# Side-chain replacements in a minibinder against a DUF211 protein

A single histidine stood out among the acidic and hydrophobic side chains of this binding site, a surface made of strands, loops and one helix. The target was a DUF211 domain-containing protein from the TACK group, and the binder was an 85-residue helical minibinder.

Target sequence: MSSRGTVIKKVVLDVLKPLEPSIIEMASRLASISHVNNVIITSVEIDRSTESVKISIEGDDIDMDKIKTAIEELGAVIHSVDEVTSAKRKKTLT

Starting binder sequence: GKTLRELLEELRKERPSISDEDFEIMLKIIEERGDEIIELLRKYGFNTKKGLKEFFEFMYEKFPPEIANRLNSYLYNVFKAYLQQ

In silico complex, binder last:
């Protein structure tokens, strides 16, 4: 959960997934989550039944619970969170 | 500490999309193969790439892929929580 004073702008995840769905389908699914602007998935290693991927997610106020839930529903496991960018919440100039 | 069943019940509360059918399948897996999974994760280490890969291989060896794909993440998280306490 994000604090009121800061937001998550980027996360990089080390993920083990089933061979299906493809990284194309997974990237599309993750990019459709609210506040996500950009998803990059890099295939690192493909084994007999699994694929190790690096997932880079950028957005303006990333909800890690939603990201985690979406990854879990695709049958994948987050092995580690390798990078997180947090920033102060900007005031809207009006 | 909490039992595997108690941890599965907590996961279900956090993930209400888990169907009754999937919950019962996971409970049966815990009851019938829980000791095997614990031994595997202790041998290779939970929270390691090797342990995680061995867990996925176990699931695909023992269950149809459509079952394993749906349940892998939930079961792994339950066993990981059990082993971390």
């Amino acid at each position: 959960m994000s604090s009121r004073g800061t937001v998550i702008k980027k996360v990089v995840l080390d993920v083990l997934k089933p061979l299906e769905p493809s990284i194309i389908e997974m990237a599309s699914r993750l990019a459709s989550i609210s506040h996500v602007n950009n998803v990059i998935i890099t295939s690192v290693e493909i084994d007999r039944s699994t694929e190790s991927v690096k997932i880079s997610i950028e957005g303006d106020d990333i909800d890690m619970d939603k990201i985690k839930t979406a990854i879990e529903e695709l049958g994948a496991v987050i092995h580690s969170v390798d990078e997180v960018t947090s920033a102060k919440r900007k005031k809207t100039l009006t | 500490g909490k039992t595997l069943r108690e941890l599965l019940e907590e996961l279900r509360k956090e993930r209400p999309s888990i169907s009754d059918e999937d919950f019962e399948i996971m409970l049966k897996i815990i009851e019938e193969r829980g000791d095997e999974i614990i031994e595997l994760l202790r041998k290779y280490g939970f929270n390691t790439k090797k342990g995680l890969k061995e867990f996925f291989e176990f699931m695909y060896e023992k269950f149809p892929p459509e079952i394993a794909n749906r349940l892998n993440s939930y079961l792994y998280n339950v066993f990981k929580a059990y082993l971390q306490q």

All structures and binding outcomes here were computed, and none was measured in an experiment. Each round made one or two replacements in the incumbent, the best design up to that point. Target residues are identified as such, and all others belong to the binder.

## Round 1: R15D+F56Y

R15, in a loop, formed a salt bridge with target E72 and lay near target K68. F56, on helix 3, rested against target L16, P18, T50 and V77. With R15D+F56Y, predicted binding was severely compromised, and the starting design stayed.

D15 lost the bridge and sat near the like charge of target E73. Y56 hydrogen-bonded to the backbone of target G75 but left target P18, as did N69. Charge repulsion, a hydroxyl in a hydrophobic patch, or both could have been responsible.

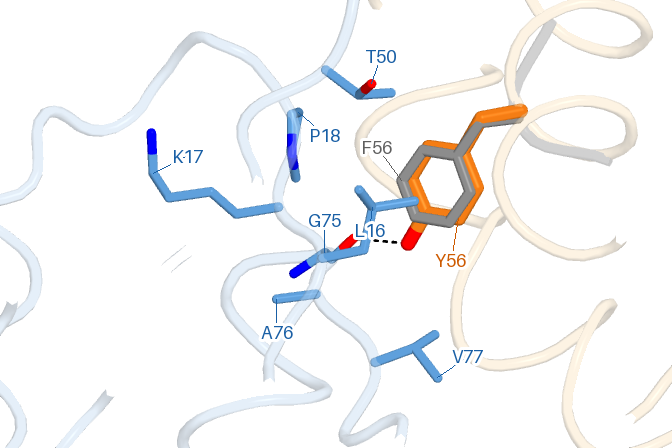
F56Y beside target L16, K17, P18, T50, G75, A76 and V77, with the old side chain in gray, the new one in orange and target residues in blue. Only one of the repeated predictions is pictured each time, with dashes for its possible hydrogen bonds; the discussion ignores those that don't recur across predictions.

## Round 2: L52E

L52, on helix 3, lay against target L16 and V77. In the presence of L52E, modelled binding appeared enhanced, and the variant became the incumbent.

E52 gave up target L16, kept target V77, and both touched and hydrogen-bonded to target H79. R15 also gained a hydrogen bond to target T69. A carboxylate is a good partner for a histidine ring, which probably outweighed the lost hydrophobic contact.

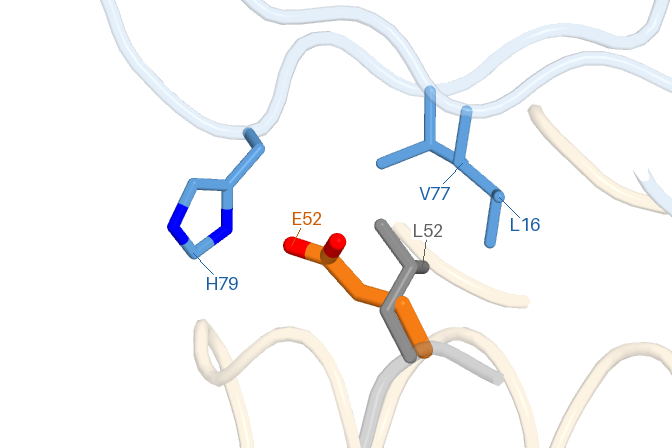
L52E with target L16, V77 and H79.

## Round 3: P65K+Y76F

On helix 4, P65 had no lasting contact with the target, while Y76 leaned on target V77. In the P65K+Y76F variant, the predicted association was stronger than in the incumbent, and both replacements were carried forward.

K65 made no steady contact either, and F76 still met target V77, so the contacts did not explain the gain. Phenylalanine may suit a valine neighbour better, but neither replacement was tested alone.

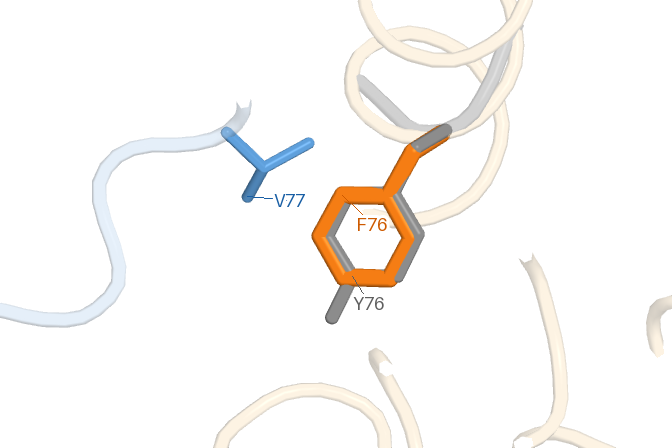
Y76F with target V77.

## Round 4: S73D+N77H

S73, on helix 4, nestled against target E72, G75 and A76, hydrogen-bonding to the backbone of the last. N77, a turn along, hydrogen-bonded to target E72. Versus the incumbent, S73D+N77H was predicted to bind far worse, and it was dropped.

The binder could no longer be placed reliably, leaving no new contacts to read. An aspartate beside a glutamate and backbone carbonyls was a plausible cause, as was removal of the asparagine.

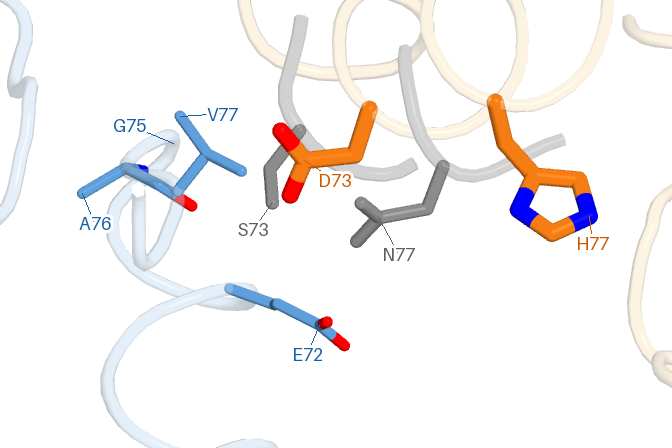
S73D+N77H with target E72, G75, A76 and V77.

## Round 5: E52L

E52L restored leucine where glutamate had touched target V77 and H79 and hydrogen-bonded to the histidine. The computed verdict was a loss, so E52 stayed.

Leucine returned to target L16 and V77 and abandoned the histidine, while E57 lost its hydrogen bond to target S49. The preference for glutamate thus held in the new background.

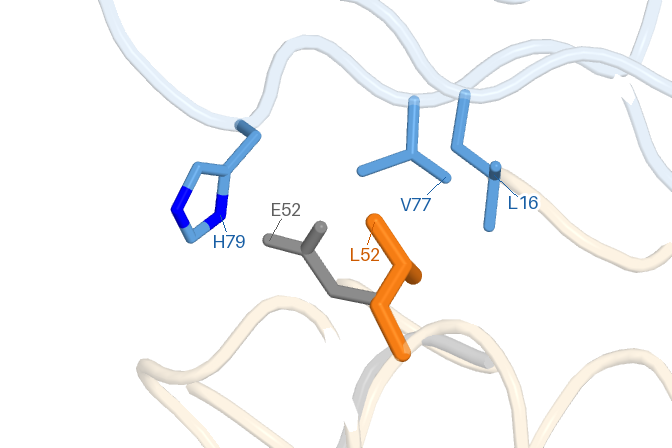
E52L with target L16, V77 and H79.

## Round 6: N47D+N69D

The loop residue N47 only grazed target H79, and N69, on helix 4, rested on target P18. With N47D+N69D, predicted binding was essentially untouched, and the incumbent was kept.

The binder's D47 remained marginal. D69 left the proline and came near the like charge of target E20, and the S73 hydrogen bond moved from the backbone of target A76 to that of target E72. Together these changes apparently cost little.

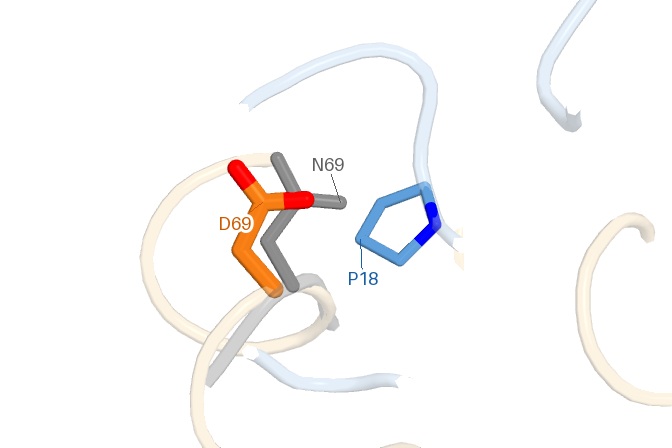
N69D with target P18.

## Round 7: S73Q

S73Q lengthened the side chain that sat against target E72, G75 and A76. In its presence, modelled binding appeared greatly diminished, and serine was retained.

Q73 lost target A76 and hydrogen-bonded to the backbone of target E72 instead. E52 came off target V77, and both F56 and N69 came off target P18. The glutamine probably acted as a wedge where the chains approached closely.

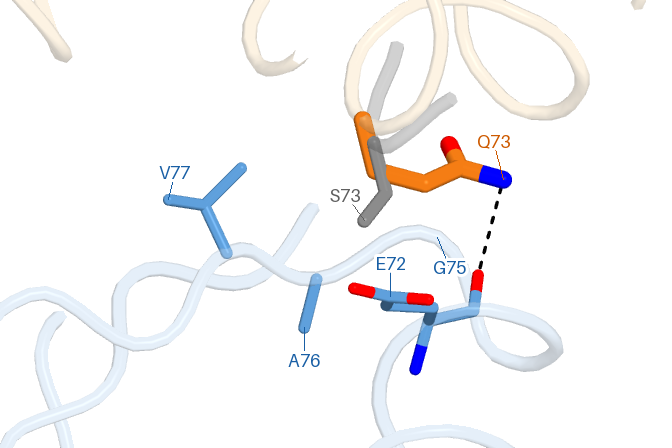
S73Q with target E72, G75, A76 and V77.

## Round 8: S73A

S73A removed the hydroxyl from the same serine, the hydrogen-bond partner of the target A76 backbone. The predicted association was about as strong as in the incumbent, which stayed.

Alanine kept contact with target E72, G75 and A76 without the hydrogen bond. Set beside the glutamine result, this suggested that small size mattered more here than polarity.

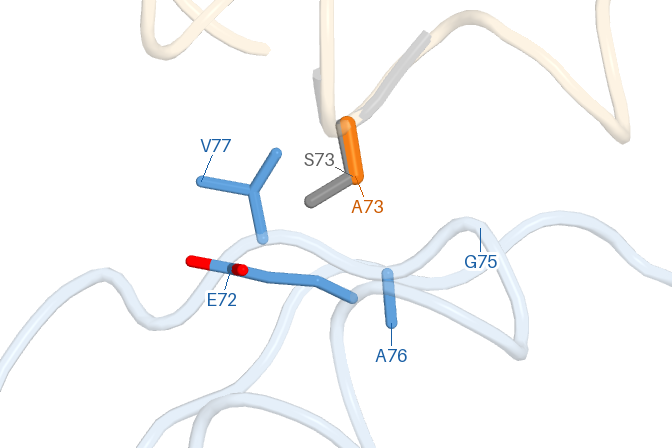
S73A with target E72, G75, A76 and V77.

## Round 9: Y74P

Y74, on helix 4, lay against target E72. Versus the incumbent, Y74P was predicted to bind worse and was set aside.

Proline made no persistent contact, although R15 gained some packing against target E72. The cost may have come from losing the ring, from placing in a helix a residue that lacks a backbone amide hydrogen, or from both.

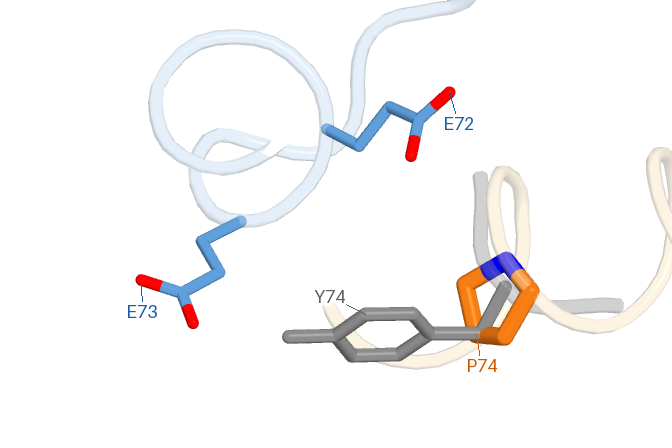
Y74P with target E72 and E73.

## Round 10: R15Y+E52Q

R15 touched target T69 and paired with target E72, while E52 met target V77 and H79. R15Y+E52Q removed both charges. The computed verdict was a large loss, and neither replacement was kept.

Y15 stayed on target T69 but traded the salt bridge for a hydrogen bond, and Q52 held the histidine but not the valine. Y74 left target E72, and S73 switched backbone partners as in round 6. Neutral hydrogen bonds seemed a poor substitute for charge at one or both positions.

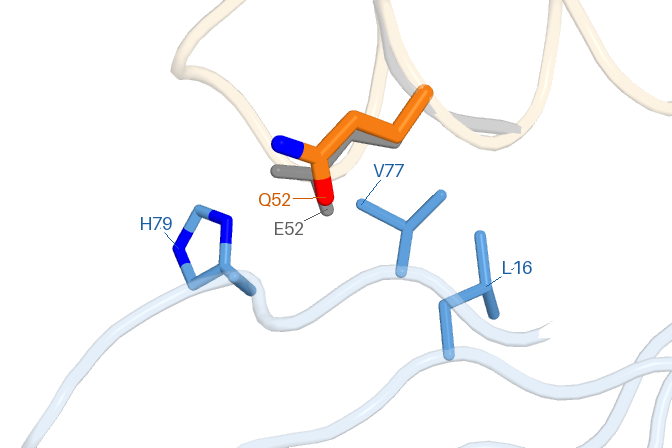
E52Q with target L16, V77 and H79.

## Round 11: N47D

N47D was now made alone, in the loop that brushed target H79. Predicted binding was practically unchanged, and the incumbent stood.

The aspartate also only skimmed the histidine, presumably too loosely for its charge to help. By comparison with round 6, N69D was probably close to neutral as well.

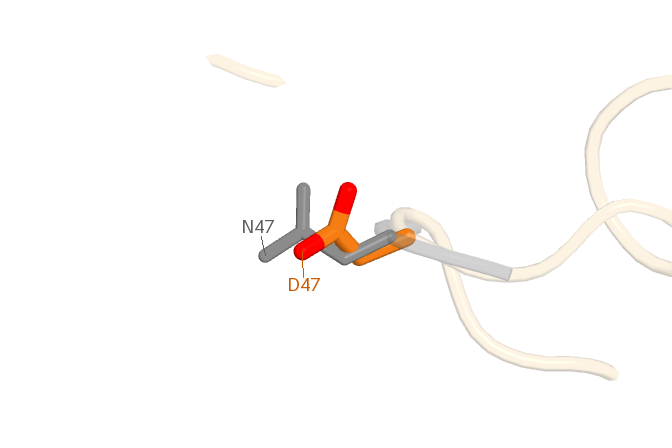
N47D, with no target residue near enough to be drawn.

## Round 12: R15V+F76E

R15 engaged target T69 and E72, and F76 covered target V77. In the presence of R15V+F76E, modelled binding appeared sharply diminished, and the pair was discarded.

V15 had no stable contact, while E76 set a charge against the hydrophobic target V77. E52 lost that valine, F56 lost target P18, and S73 again changed backbone partners. Either the missing salt bridge or the cost of stripping water from a carboxylate could have dominated.

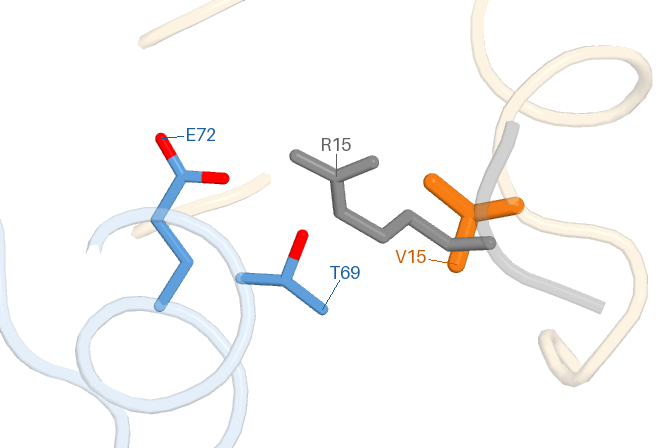
R15V with target T69 and E72.

## Round 13: Y74L

Y74L put an aliphatic side chain in place of the ring that lay on target E72. The predicted association was weaker than in the incumbent, so tyrosine stayed.

Like proline, leucine made no steady contact. Since leucine is comfortable in a helix, the lost ring contact became the simplest explanation for both results.

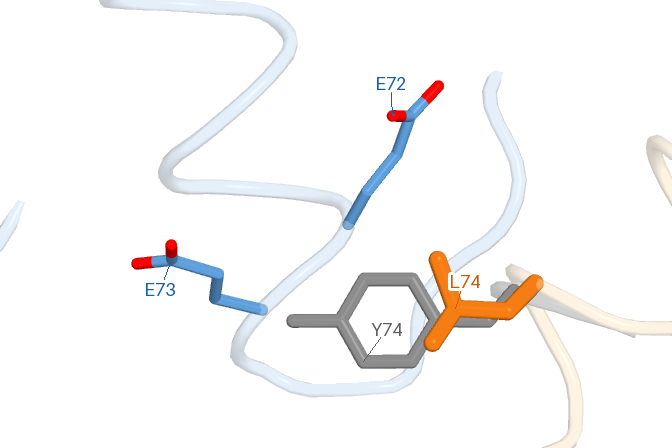
Y74L with target E72 and E73.

## Round 14: E52Q+F76M

E52 and F76 both touched target V77, and E52 also bonded to target H79. Versus the incumbent, E52Q+F76M was predicted to bind much worse and was rejected.

M76 still reached the valine, but Q52 made only glancing contact with target L16, V77 and H79. F56 left target P18, Y74 left target E72, and the S73 hydrogen bond shifted again. The interface seemed to have loosened broadly, with no way to divide the blame.

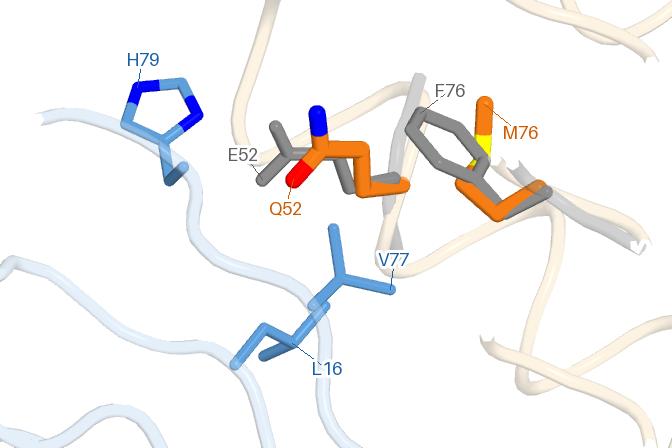
E52Q+F76M with target L16, V77 and H79.

## Round 15: F56M

F56M exchanged the ring spanning target L16, P18, T50 and V77 for a flexible hydrophobic chain. The computed verdict was a loss, and F56 remained.

Methionine kept all those neighbours except the valine. N72 picked up target G75 as S73 lost it, and Y74 came away from target E72. A broad, rigid ring probably filled this patch better.

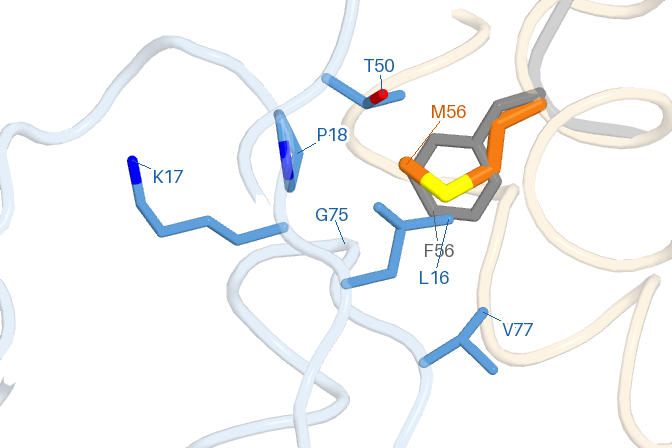
F56M with target L16, K17, P18, T50, G75 and V77.

## Round 16: R15E+F76Y

R15 lay on target T69 and bridged to target E72, and F76 sat against target V77. With R15E+F76Y, predicted binding was badly compromised, and the incumbent held.

E15 hydrogen-bonded to target T69 but faced the like charge of target E72, which Y74 no longer touched. Y76 kept the valine. Repulsion was a likely contributor, though the restored hydroxyl may have added to the loss.

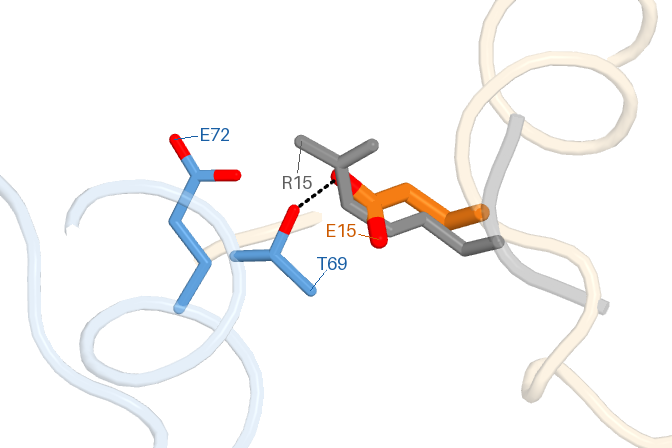
R15E with target T69 and E72.

## Round 17: R15E+Y60R

The same reversal at R15, the partner of target E72, came with a replacement of Y60, which touched target S49 from helix 3. In the presence of R15E+Y60R, modelled binding appeared diminished, and neither was adopted.

E15 bonded to target T69 but lay near target E72 and E73, again suggesting repulsion. R60 kept target S49, and F56 gained target K17. The loss was milder than in round 16, perhaps because Y60R helped or because F76Y had hurt.

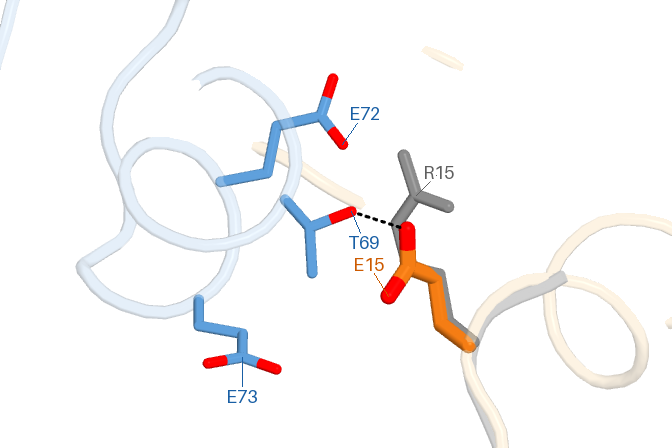
R15E with target T69, E72 and E73.

## Round 18: E57T

E57, on helix 3, hydrogen-bonded to S49 in a target loop. In the E57T variant, the predicted association roughly matched that of the incumbent, which was retained.

Threonine made no regular contact. The hydrogen bond was apparently worth little, perhaps because water could satisfy both partners equally well.

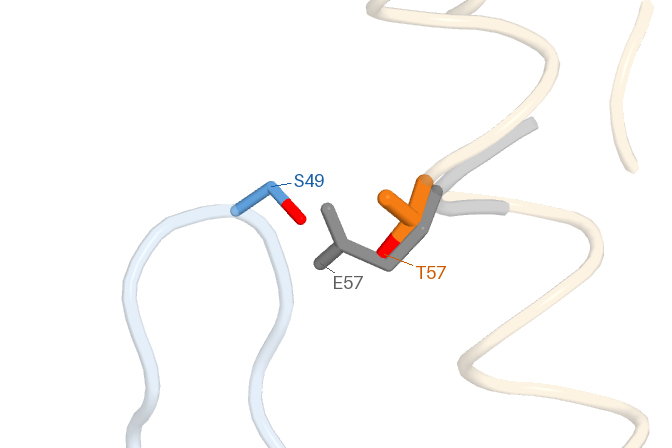
E57T with target S49.

## Round 19: E52Q

E52Q alone swapped acid for amide in the side chain that touched target V77 and bonded to target H79. Versus the incumbent, it was predicted to bind worse, and glutamate stayed.

Q52 kept its contact and hydrogen bond with the histidine but lost the valine. A hydrogen bond alone therefore seemed insufficient, and the negative charge probably mattered. The larger losses in rounds 10 and 14 suggested that R15Y and F76M had each added a cost, at least alongside Q52.

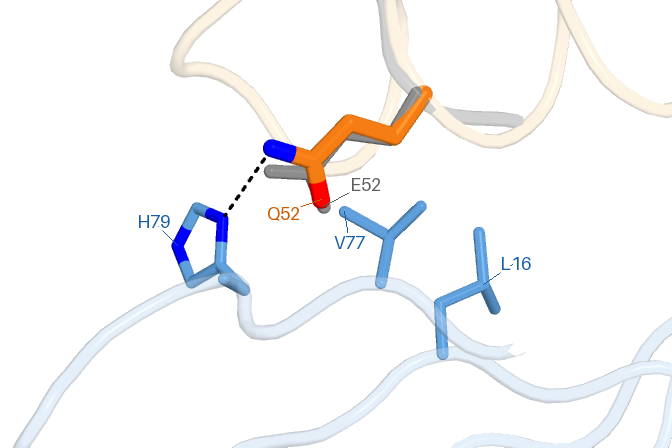
E52Q with target L16, V77 and H79.

## The resulting design

The best design was the incumbent from round 3, carrying L52E+P65K+Y76F. It was predicted to bind far better than the starting design, with a confidently modelled interface.

Final binder sequence: GKTLRELLEELRKERPSISDEDFEIMLKIIEERGDEIIELLRKYGFNTKKGEKEFFEFMYEKFPKEIANRLNSYLFNVFKAYLQQ

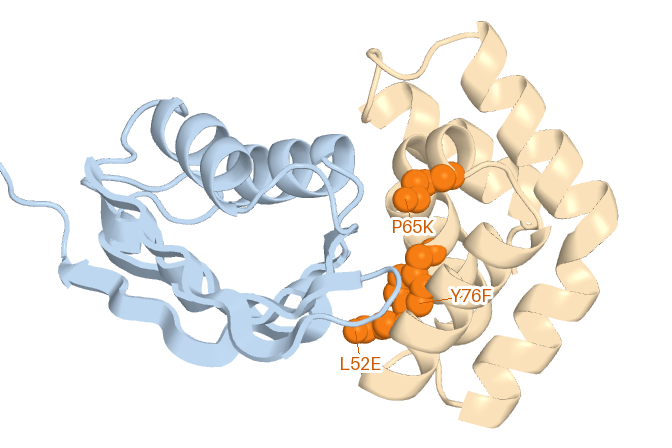
The whole final complex, with the target in pale blue, the binder in pale orange and the side chains that differ from the start as orange spheres.

## What this target wants from a binder

On helix 3, the predictions favored glutamate at position 52, facing target H79, over both leucine and glutamine. They favored phenylalanine at 56, across target L16, P18, T50 and V77. K49 formed a salt bridge with target D14, as K53 did with target E45 and D47, although neither lysine was varied.

On helix 4, they favored a small residue at 73, either serine or alanine, and tyrosine at 74 against target E72. Phenylalanine at 76 on target V77, asparagine at 77 and the loop arginine at 15, the last two engaging target E72, also looked worth keeping. That evidence was less direct, because those positions were only ever changed in pairs. Positions 47, 57 and probably 69 tolerated the replacements tried.

The predictions argued against bulk at 73 and against giving up the ring at 56 or 74. With the same caution about paired replacements, they also disfavored acids at 15 or 73, near the glutamates of the target helix, and an acid at 76 against target V77.